# Nanobody substitutions against a plasmid stabilization protein

The target is a plasmid stabilization protein from Enterobacterales, and the sequence used here may represent a single domain of it.

Target sequence: MAYTVIFSPAAERQITDLHDYIAVHGSQMIADRFISELLDYLDGFIIFPERGNRRDDIRPGLRITHFRHRTVIAFAVDDEQILIAGIYHGGQSYD

Its binding site combines an N-terminal strand (Tyr3, Thr4, Val5, Phe7) with a helical stretch bearing acidic residues (Glu37, Asp40, Asp43) and hydrophobic ones (Leu39, Leu42, Ile46, Ile47). Met1, Ala2, Phe48 and Arg51 lie in adjoining loops. The binder is a 122-residue nanobody, numbered sequentially along its chain.

Starting nanobody: QVQLQESGGGLVQAGGSLRLSCAASGNTSGIRVTGWYRQAPGKEREFVAGILRLGGTLYADSVKGRFTISRDNAKNTVYLQMNSLKPEDTAVYYCAVAVQLGDTWGLYDDYWGQGTQVTVSS

Co-folded model of the target and the binder:
């Protein structure tokens, strides 16, 4: 049974901001490719929603995983829905 | 509509290897993810391995380092190479795909194969 993947309003904004940042500092093509690869990674949540590290210490039900070294994805799984709560990009490594 | 045909299952001794195949036919253009699942008697179906449209791979912890998923796009076929098999890998193995509905991100249909039996004897 497949899950539905949805973005919070904050995560939608974070994706848009990340795309715009990469487009300005690189190119439209580089930005489009990065976002396409990120969305492809997020498609994987359909088949393996229980991945990542639980961070109930931050918020009940929260999970953290990362895409590449520098992008952290915060998400929660509820019934057959996966909510992408936030997408954080920077120089920090996920511990 | 997508049809999936698994093959490659069978009986193998512990420590042995098998290669499963999942051939897709029909309207395959919308496939975003292909996965392998398994179900042992008396247990719930569990995720084994998956491959994403752009080539990323995912593995359950129980099979990491032993199983490898791969894809041949020319044949619309996904493979699961299973090495170092253990009796606990005994299960019916199912291939499944997720197909994006229209242009809506995050909304999918899934299609499943009929399953292929893998039996690992000690």
């Amino acid at each position: 049974m497949a899950y539905t993947v949805i973005f919070s309003p904050a995560a939608e904004r974070q994706i848009t901001d990340l795309h715009d940042y990469i487009a300005v500092h690189g190119s439209q093509m580089i930005a489009d490719r990065f976002i396409s690869e990120l969305l492809d990674y997020l498609d994987g949540f359909i088949i393996f929603p229980e991945r990542g590290n639980r961070r109930d210490d931050i918020r009940p039900g929260l999970r953290i995983t990362h895409f590449r070294h520098r992008t952290v994805i915060a998400f929660a799984v509820d019934d057959e829905q996966i909510l992408i709560a936030g997408i954080y990009h920077g120089g920090q490594s996920y511990d | 509509q997508v049809q999936l045909q698994e093959s490659g299952g069978g009986l193998v001794q512990a420590g042995g290897s098998l290669r499963l195949s999942c051939a897709a036919s029909g309207n395959t253009s919308g496939i975003r993810v292909t996965g392998w699942y398994r179900q042992a008697p008396g247990k719930e179906r569990e995720f084994v391995a998956g491959i994403l449209r752009l080539g990323g791979t995912l593995y359950a912890d129980s099979v990491k380092g032993r199983f490898t998923i791969s894809r041949d796009n020319a044949k619309n076929t996904v493979y699961l190479q299973m090495n170092s098999l253990k009796p606990e890998d005994t299960a019916v193995y199912y291939c499944a795909v997720a197909v994006q509905l229209g242009d809506t991100w995050g909304l999918y249909d899934d299609y499943w194969g009929q399953g292929t039996q893998v039996t690992v004897s000690s």

All structures here are computed, and each change in binding is a prediction drawn from the modelled interface, with nothing measured. Every trial is compared with the parent sequence, meaning the best design up to that point.

## Trial 1: Arg32Lys

Arg32Lys in CDR1 ranks about the same as the starting design. The binder's arginine lies against target Asp43 and forms a salt bridge with it. Lysine keeps the contact and the positive charge but loses the bridge, and binder Val33 also leaves Asp43. That particular ion pair seems dispensable here, and the parent sequence is unchanged.

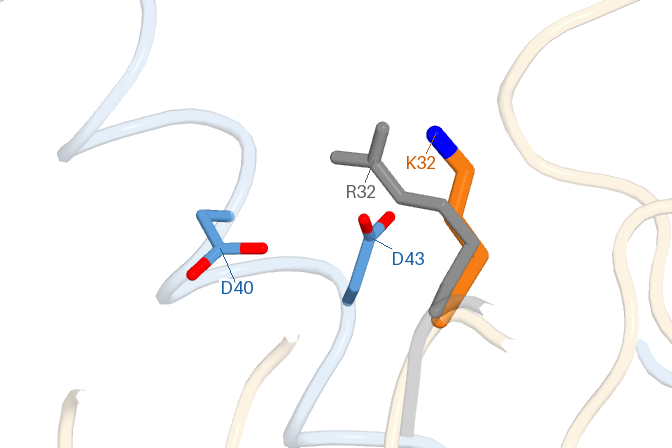
Arg32Lys near target Asp40 and Asp43, with the old side chain in gray, the new one in orange and target residues in blue. These views use one predicted model apiece and draw its polar contacts as dashes; the discussion ignores those that don't recur across predictions.

## Trial 2: Asp110Leu

Asp110Leu in CDR3 is predicted to bind much more tightly. Aspartate rests against target Ala2, whereas leucine reaches target Tyr3 and Ile46. Binder Leu58 also shifts from target Gly44 to Phe48. A carboxylate is costly to shield from water, so a hydrocarbon side chain probably suits this largely nonpolar patch better. The variant becomes the parent sequence.

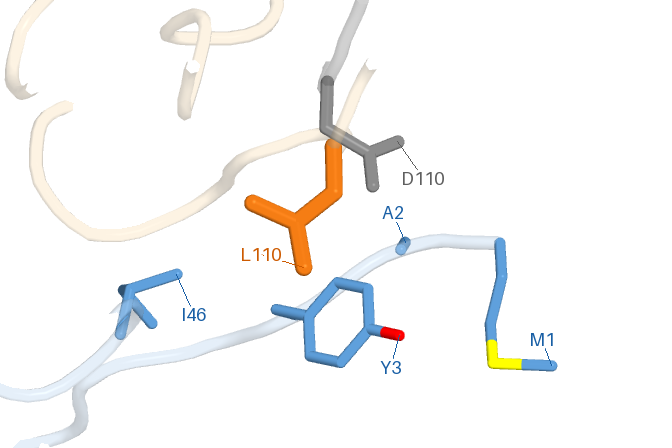
Asp110Leu with target Met1, Ala2, Tyr3 and Ile46.

## Trial 3: Leu110Tyr

With Leu110Tyr, the design ranks worse. Tyrosine retains the contact with target Ile46, adds Met1 and Ala2, and hydrogen bonds to the backbone of Tyr3. However, binder Tyr108 loses its own backbone hydrogen bond with target Tyr3 and its packing against Val5. The larger ring may gain its contacts by disturbing this neighbor. Leu110 stays.

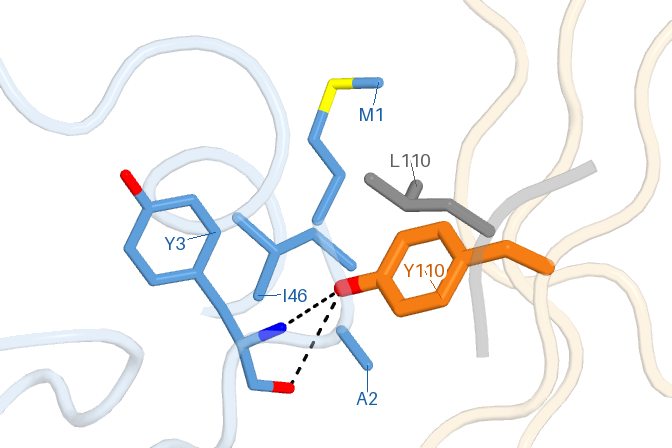
Leu110Tyr beside target Met1, Ala2, Tyr3 and Ile46.

## Trial 4: Arg32Lys

Arg32Lys, now alongside Leu110, is again predicted to be tolerated, with no clear gain. Lysine remains against target Asp43 without arginine's salt bridge. Elsewhere, binder Arg53 loses its backbone hydrogen bond to target Asp40, and binder Leu58 leaves Phe48. A long, positive side chain appears sufficient beside the acidic helix. The parent sequence keeps Arg32.

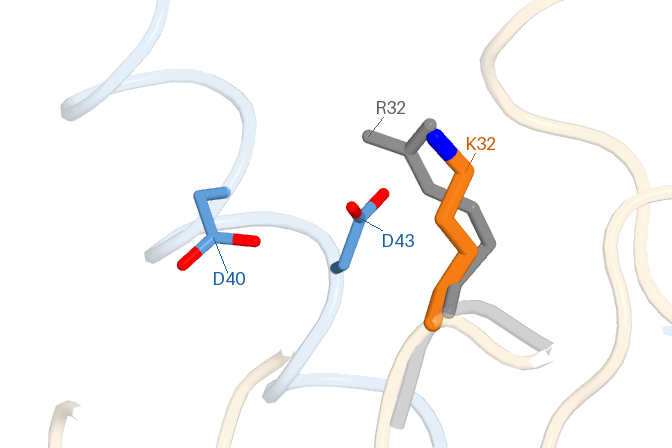
Arg32Lys with target Asp40 and Asp43.

## Trial 5: Arg53Phe

Arg53Phe in CDR2 leaves the ranking essentially unchanged. Both residues hydrogen bond to target Asp40 through their backbone, which may explain why such different side chains are interchangeable. Binder Arg32 gains a salt bridge to Asp40, while binder Leu110 loses contact with target Ile46. The substitution is not carried forward.

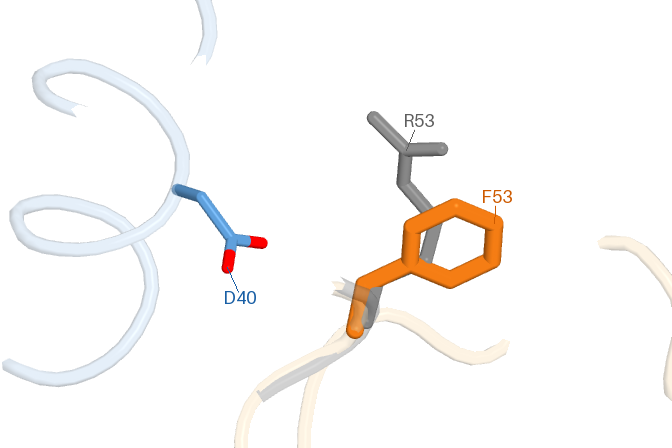
Arg53Phe next to target Asp40.

## Trial 6: Gly50Ser

Gly50Ser in CDR2 is expected to enhance affinity. Glycine and serine both only graze target Ile47. Binder Arg32 gains a salt bridge to target Asp40, while the Arg53 backbone bond to Asp40 disappears, as do the contacts of binder Leu58 with target Arg51 and binder Leu110 with target Ile46.

These changes do not readily explain the gain, since the same salt bridge appears with Arg53Phe to no net benefit. Serine may instead steady the nanobody locally, as it allows less backbone freedom than glycine. The parent sequence now carries Gly50Ser/Asp110Leu.

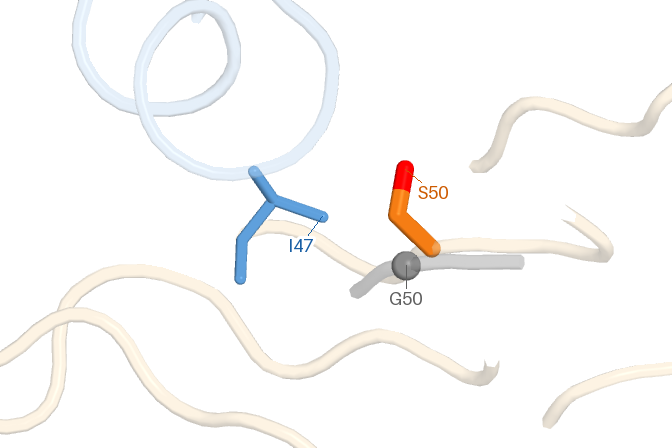
Gly50Ser near target Ile47.

## Trial 7: Gly106Trp

Gly106Trp in CDR3 ranks far worse. Tryptophan preserves glycine's backbone hydrogen bond with target Val5 and adds packing against Val5, Phe7 and Leu39. The adjacent binder Trp105, though, loses its contacts with target Val5 and Leu42 and its hydrogen bond to Asp43. The two rings seem to compete for one hydrophobic surface, which suggests that glycine helps by leaving room. Gly106 is retained.

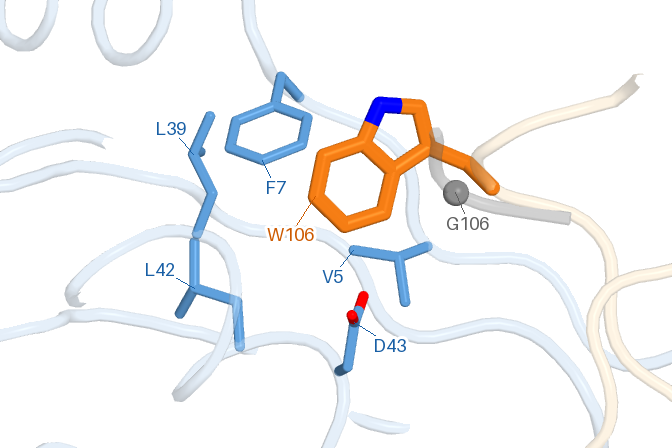
Gly106Trp among target Val5, Phe7, Leu39, Leu42 and Asp43.

## Trial 8: Asp109Thr

The Asp109Thr variant is predicted to bind more weakly. This CDR3 aspartate only brushes target Met1 and Ala2, and threonine brushes Met1 alone. Binder Leu110 even regains target Ile46, so the contacts offer little explanation. Aspartate might support the loop's shape or complement the target's positively charged amino terminus. It remains in the parent sequence.

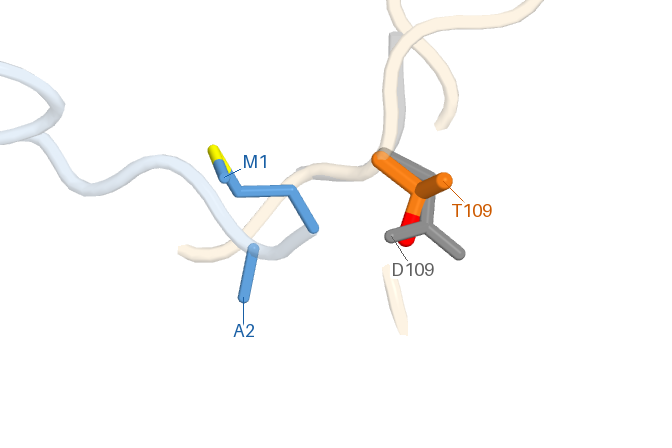
Asp109Thr beside target Met1 and Ala2.

## Trial 9: Tyr108Pro

Tyr108Pro in CDR3 is predicted to be severely damaging. The binder's tyrosine links both parts of the site: its backbone hydrogen bonds with that of target Tyr3, its ring lies against Tyr3, Val5, Asp43 and Ile46, and it also hydrogen bonds to Asp43. The proline variant has no reliably modelled binding position. Proline lacks both the aromatic ring and a backbone NH, so it probably serves neither role. Tyr108 stays.

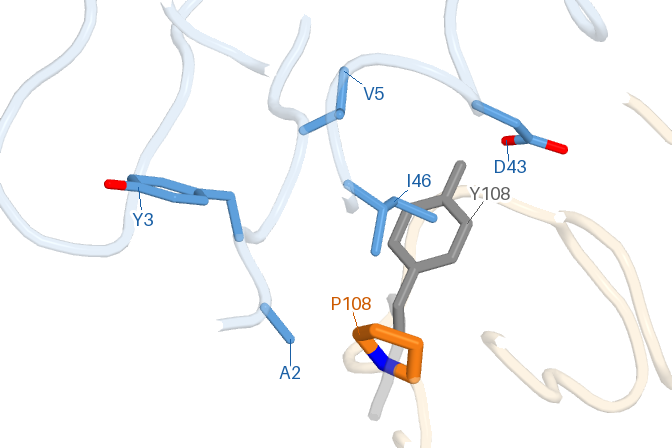
Tyr108Pro with target Ala2, Tyr3, Val5, Asp43 and Ile46.

## Trial 10: Tyr108Asp

Tyr108Asp is expected to reduce affinity sharply. The modelled complex is too uncertain for new contacts to be assigned. Aspartate could in principle keep the backbone bond with target Tyr3, but it cannot replace the ring's packing against Val5 and Ile46, and it would bring a negative charge toward target Asp43. The parent sequence is unchanged.

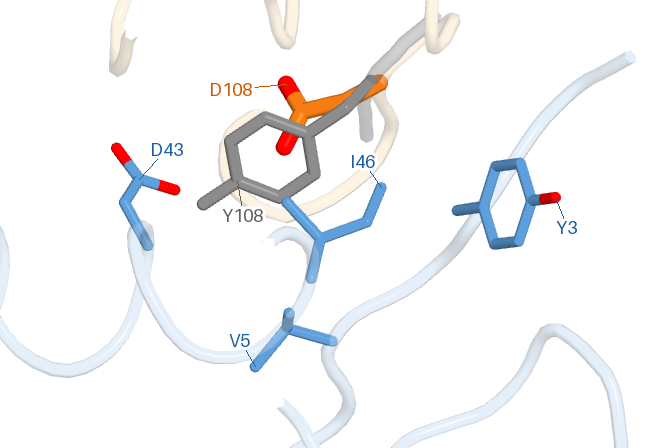
Tyr108Asp with target Tyr3, Val5, Asp43 and Ile46.

## Trial 11: Tyr108Phe

The Tyr108Phe design ranks far below the parent sequence. Phenylalanine keeps the backbone bond with target Tyr3 and still lies against Asp43 and Ile46. It loses the hydrogen bond to Asp43, along with packing against Tyr3 and Val5. Because only a hydroxyl has been removed, that group probably both engages the acid and holds the ring in position. Tyrosine is kept.

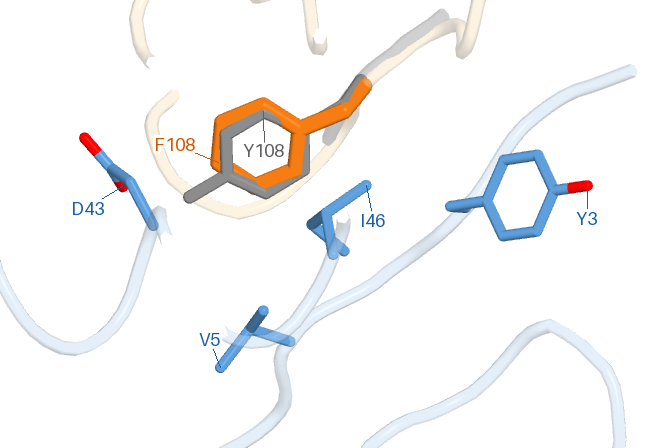
Tyr108Phe among target Tyr3, Val5, Asp43 and Ile46.

## Trial 12: Arg32Tyr

Arg32Tyr is predicted to bind much more weakly. In this parent sequence, arginine forms salt bridges with target Asp40 and Asp43, whereas tyrosine scarcely reaches Asp43. Binder Tyr108 also loses its packing against target Tyr3 and Val5. Lysine is tolerated in earlier designs without a salt bridge, so the likelier problem is the loss of positive charge or the arrival of a rigid ring. Arg32 stays.

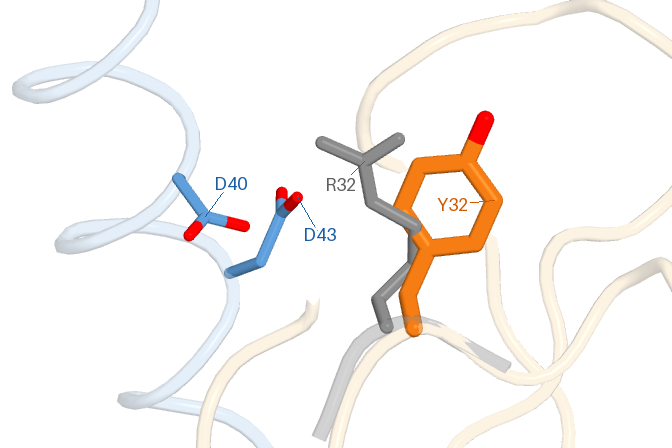
Arg32Tyr near target Asp40 and Asp43.

## Trial 13: Ser50Thr

Ser50Thr is predicted to be strongly damaging. Like serine, threonine makes only marginal contact with target Ile47, but the surrounding interface shifts. Binder Arg32 loses its bridge to target Asp40, binder Leu58 moves from target Phe48 to Tyr41, and binder Tyr108 leaves target Val5. Binder Arg53 regains its backbone bond to Asp40. The position may have room for serine but not for threonine's branching methyl group. Ser50 is retained.

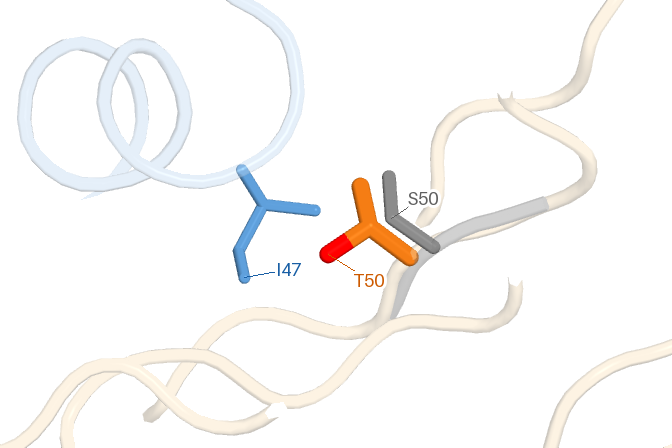
Ser50Thr near target Ile47.

## Trial 14: Ala98Trp

With Ala98Trp in CDR3, the design ranks far worse. The binder's small alanine sits directly against target Ile46 and Ile47. No dependable binding arrangement emerges for tryptophan, so its contacts cannot be described. Although it is hydrophobic, its ring is probably too large for a spot where the two proteins already meet closely. Ala98 stays.

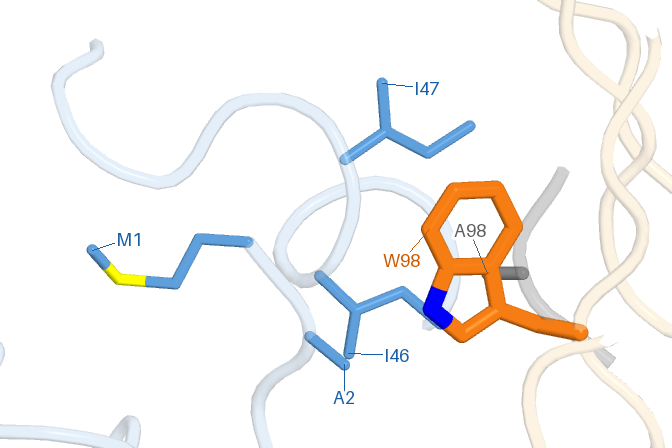
Ala98Trp with target Met1, Ala2, Ile46 and Ile47.

## Trial 15: Leu107Phe

Leu107Phe in CDR3 is predicted to be tolerated, ranking about level with the parent sequence. Leucine skims target Ala2, Tyr3 and Thr4, while phenylalanine settles against Thr4. Neighboring side chains along a strand point in opposite directions, so this one probably faces away from the surface used by binder Tyr108 and has room to vary. The substitution is not adopted.

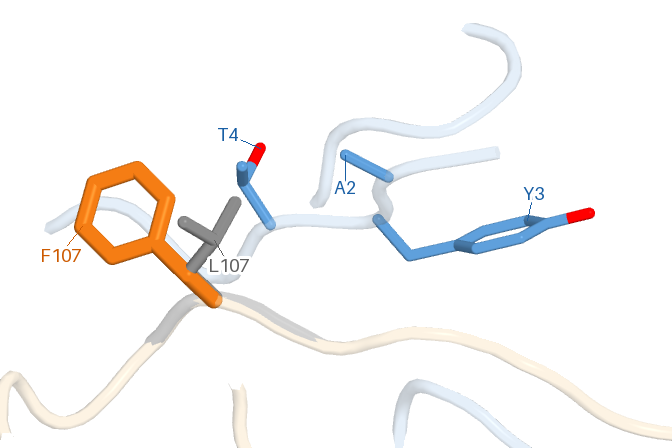
Leu107Phe along target Ala2, Tyr3 and Thr4.

## Trial 16: Leu110Pro

A large drop in affinity is expected for Leu110Pro. Leucine rests on target Tyr3 in the parent sequence, but the proline variant cannot be placed on the target with confidence. Proline is nonpolar too, yet it has a shorter reach and restricts the backbone, which may distort the stretch of CDR3 that carries Tyr108. Leucine is kept.

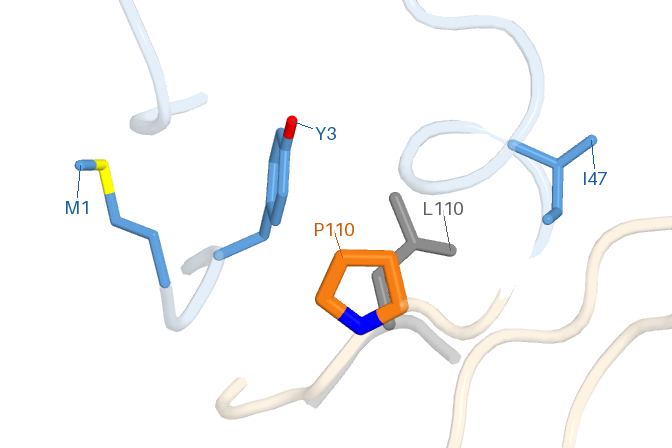
Leu110Pro with target Met1, Tyr3 and Ile47.

## Trial 17: Leu110Phe

Leu110Phe ranks much worse than the parent sequence. Phenylalanine keeps leucine's contact with target Tyr3 and adds Ile46 and Ile47, so the contacts alone do not account for the loss. Taken with the tyrosine result, it suggests that a flat aromatic ring fits here less well than leucine's smaller, more adaptable side chain. Leu110 stays.

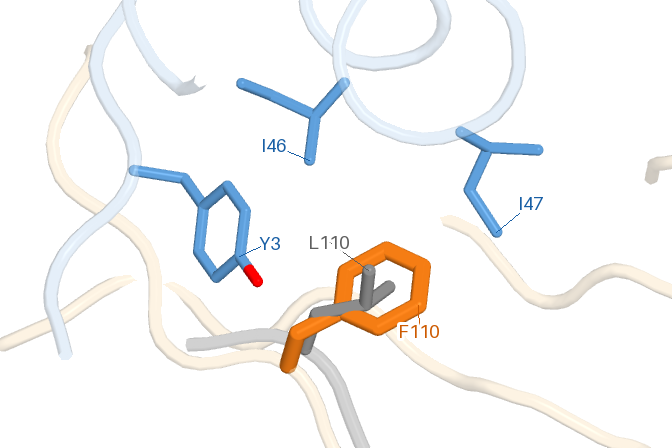
Leu110Phe beside target Tyr3, Ile46 and Ile47.

## Trial 18: Arg53Leu

Arg53Leu makes no appreciable difference to predicted binding. In this parent sequence, arginine has only a glancing contact with target Asp40, as does leucine, and binder Val33 picks up a contact with target Asp43. As with phenylalanine, removing the charge costs little, so this side chain seems to contribute little despite the acid nearby. The parent sequence keeps Arg53.

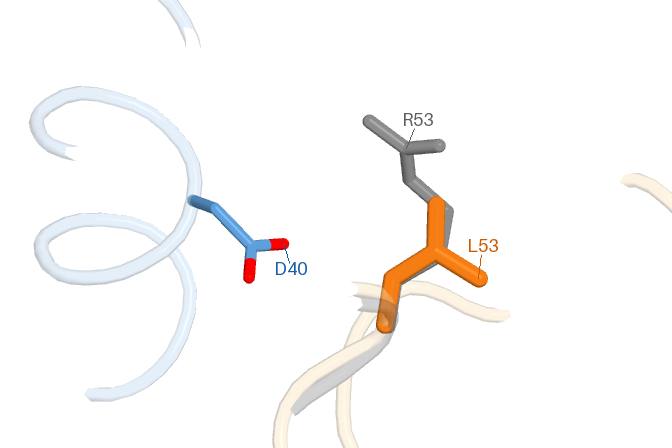
Arg53Leu next to target Asp40.

## Trial 19: Val33Met

Val33Met in CDR1 is predicted to weaken binding greatly. The binder's valine fits against target Gly44 and Ile47, where glycine's lack of a side chain allows a close approach to the helix. The methionine variant yields no trustworthy model of the complex. Its longer side chain may crowd this spot, or valine's branched shape may help support the loop. Val33 is retained.

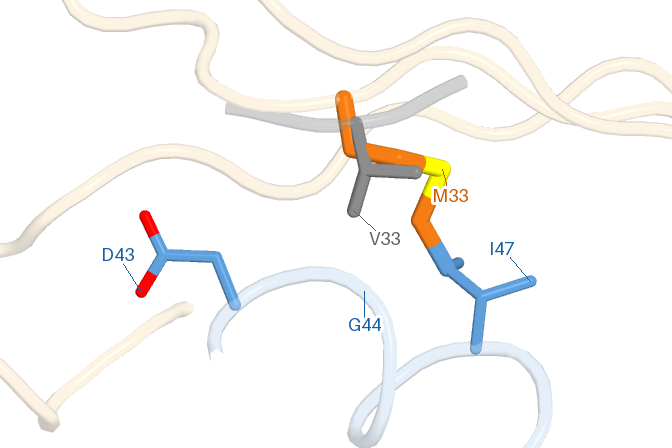
Val33Met with target Asp43, Gly44 and Ile47.

## The resulting design: Gly50Ser/Asp110Leu

The best design overall carries Gly50Ser/Asp110Leu. It ranks far better than the starting nanobody, with the larger step coming from Asp110Leu, and its interface is predicted with confidence.

Final nanobody: QVQLQESGGGLVQAGGSLRLSCAASGNTSGIRVTGWYRQAPGKEREFVASILRLGGTLYADSVKGRFTISRDNAKNTVYLQMNSLKPEDTAVYYCAVAVQLGDTWGLYDLYWGQGTQVTVSS

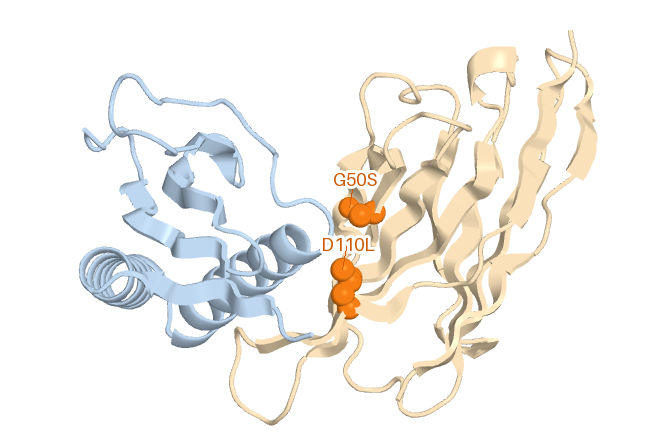
The whole final complex, with the target in pale blue, the binder in pale orange and the side chains that differ from the start as orange spheres.

## What the predictions favor against this target

The predictions favor a CDR3 that pairs with the target's N-terminal strand while laying side chains across to the helix. Binder Gly106 and Tyr108 supply the backbone bonds, to target Val5 and Tyr3 respectively. Position 108 calls for tyrosine, with both its ring and its hydroxyl. Glycine at 106 appears to leave space for binder Trp105, which covers target Val5, Phe7, Leu39 and Leu42. At 110, leucine is preferred to an acid, an aromatic ring or proline.

Along the helix, the models favor a long, positive side chain at binder position 32, facing target Asp40 and Asp43. Around target Ile47 they favor small residues: valine at 33, alanine at 98 and serine at 50. Framework Tyr37 and Phe47 of the binder also meet target Ile47, binder Leu52 and Leu54 lie against target Asp40, and binder Leu58 meets target Phe48. These residues and Trp105 are never substituted, so their roles are inferred from contacts alone.

Binder positions 53 and 107 accept the hydrophobic replacements tried, without benefit, while 109 prefers aspartate to threonine. The predictions argue against proline at 108 or 110, an acid at 108, tyrosine at 32, and added bulk at 33, 98 or 106 or beyond serine at 50. On this target, extra contacts from a larger side chain often accompany a worse ranking, sometimes with Trp105 or Tyr108 losing contacts of their own.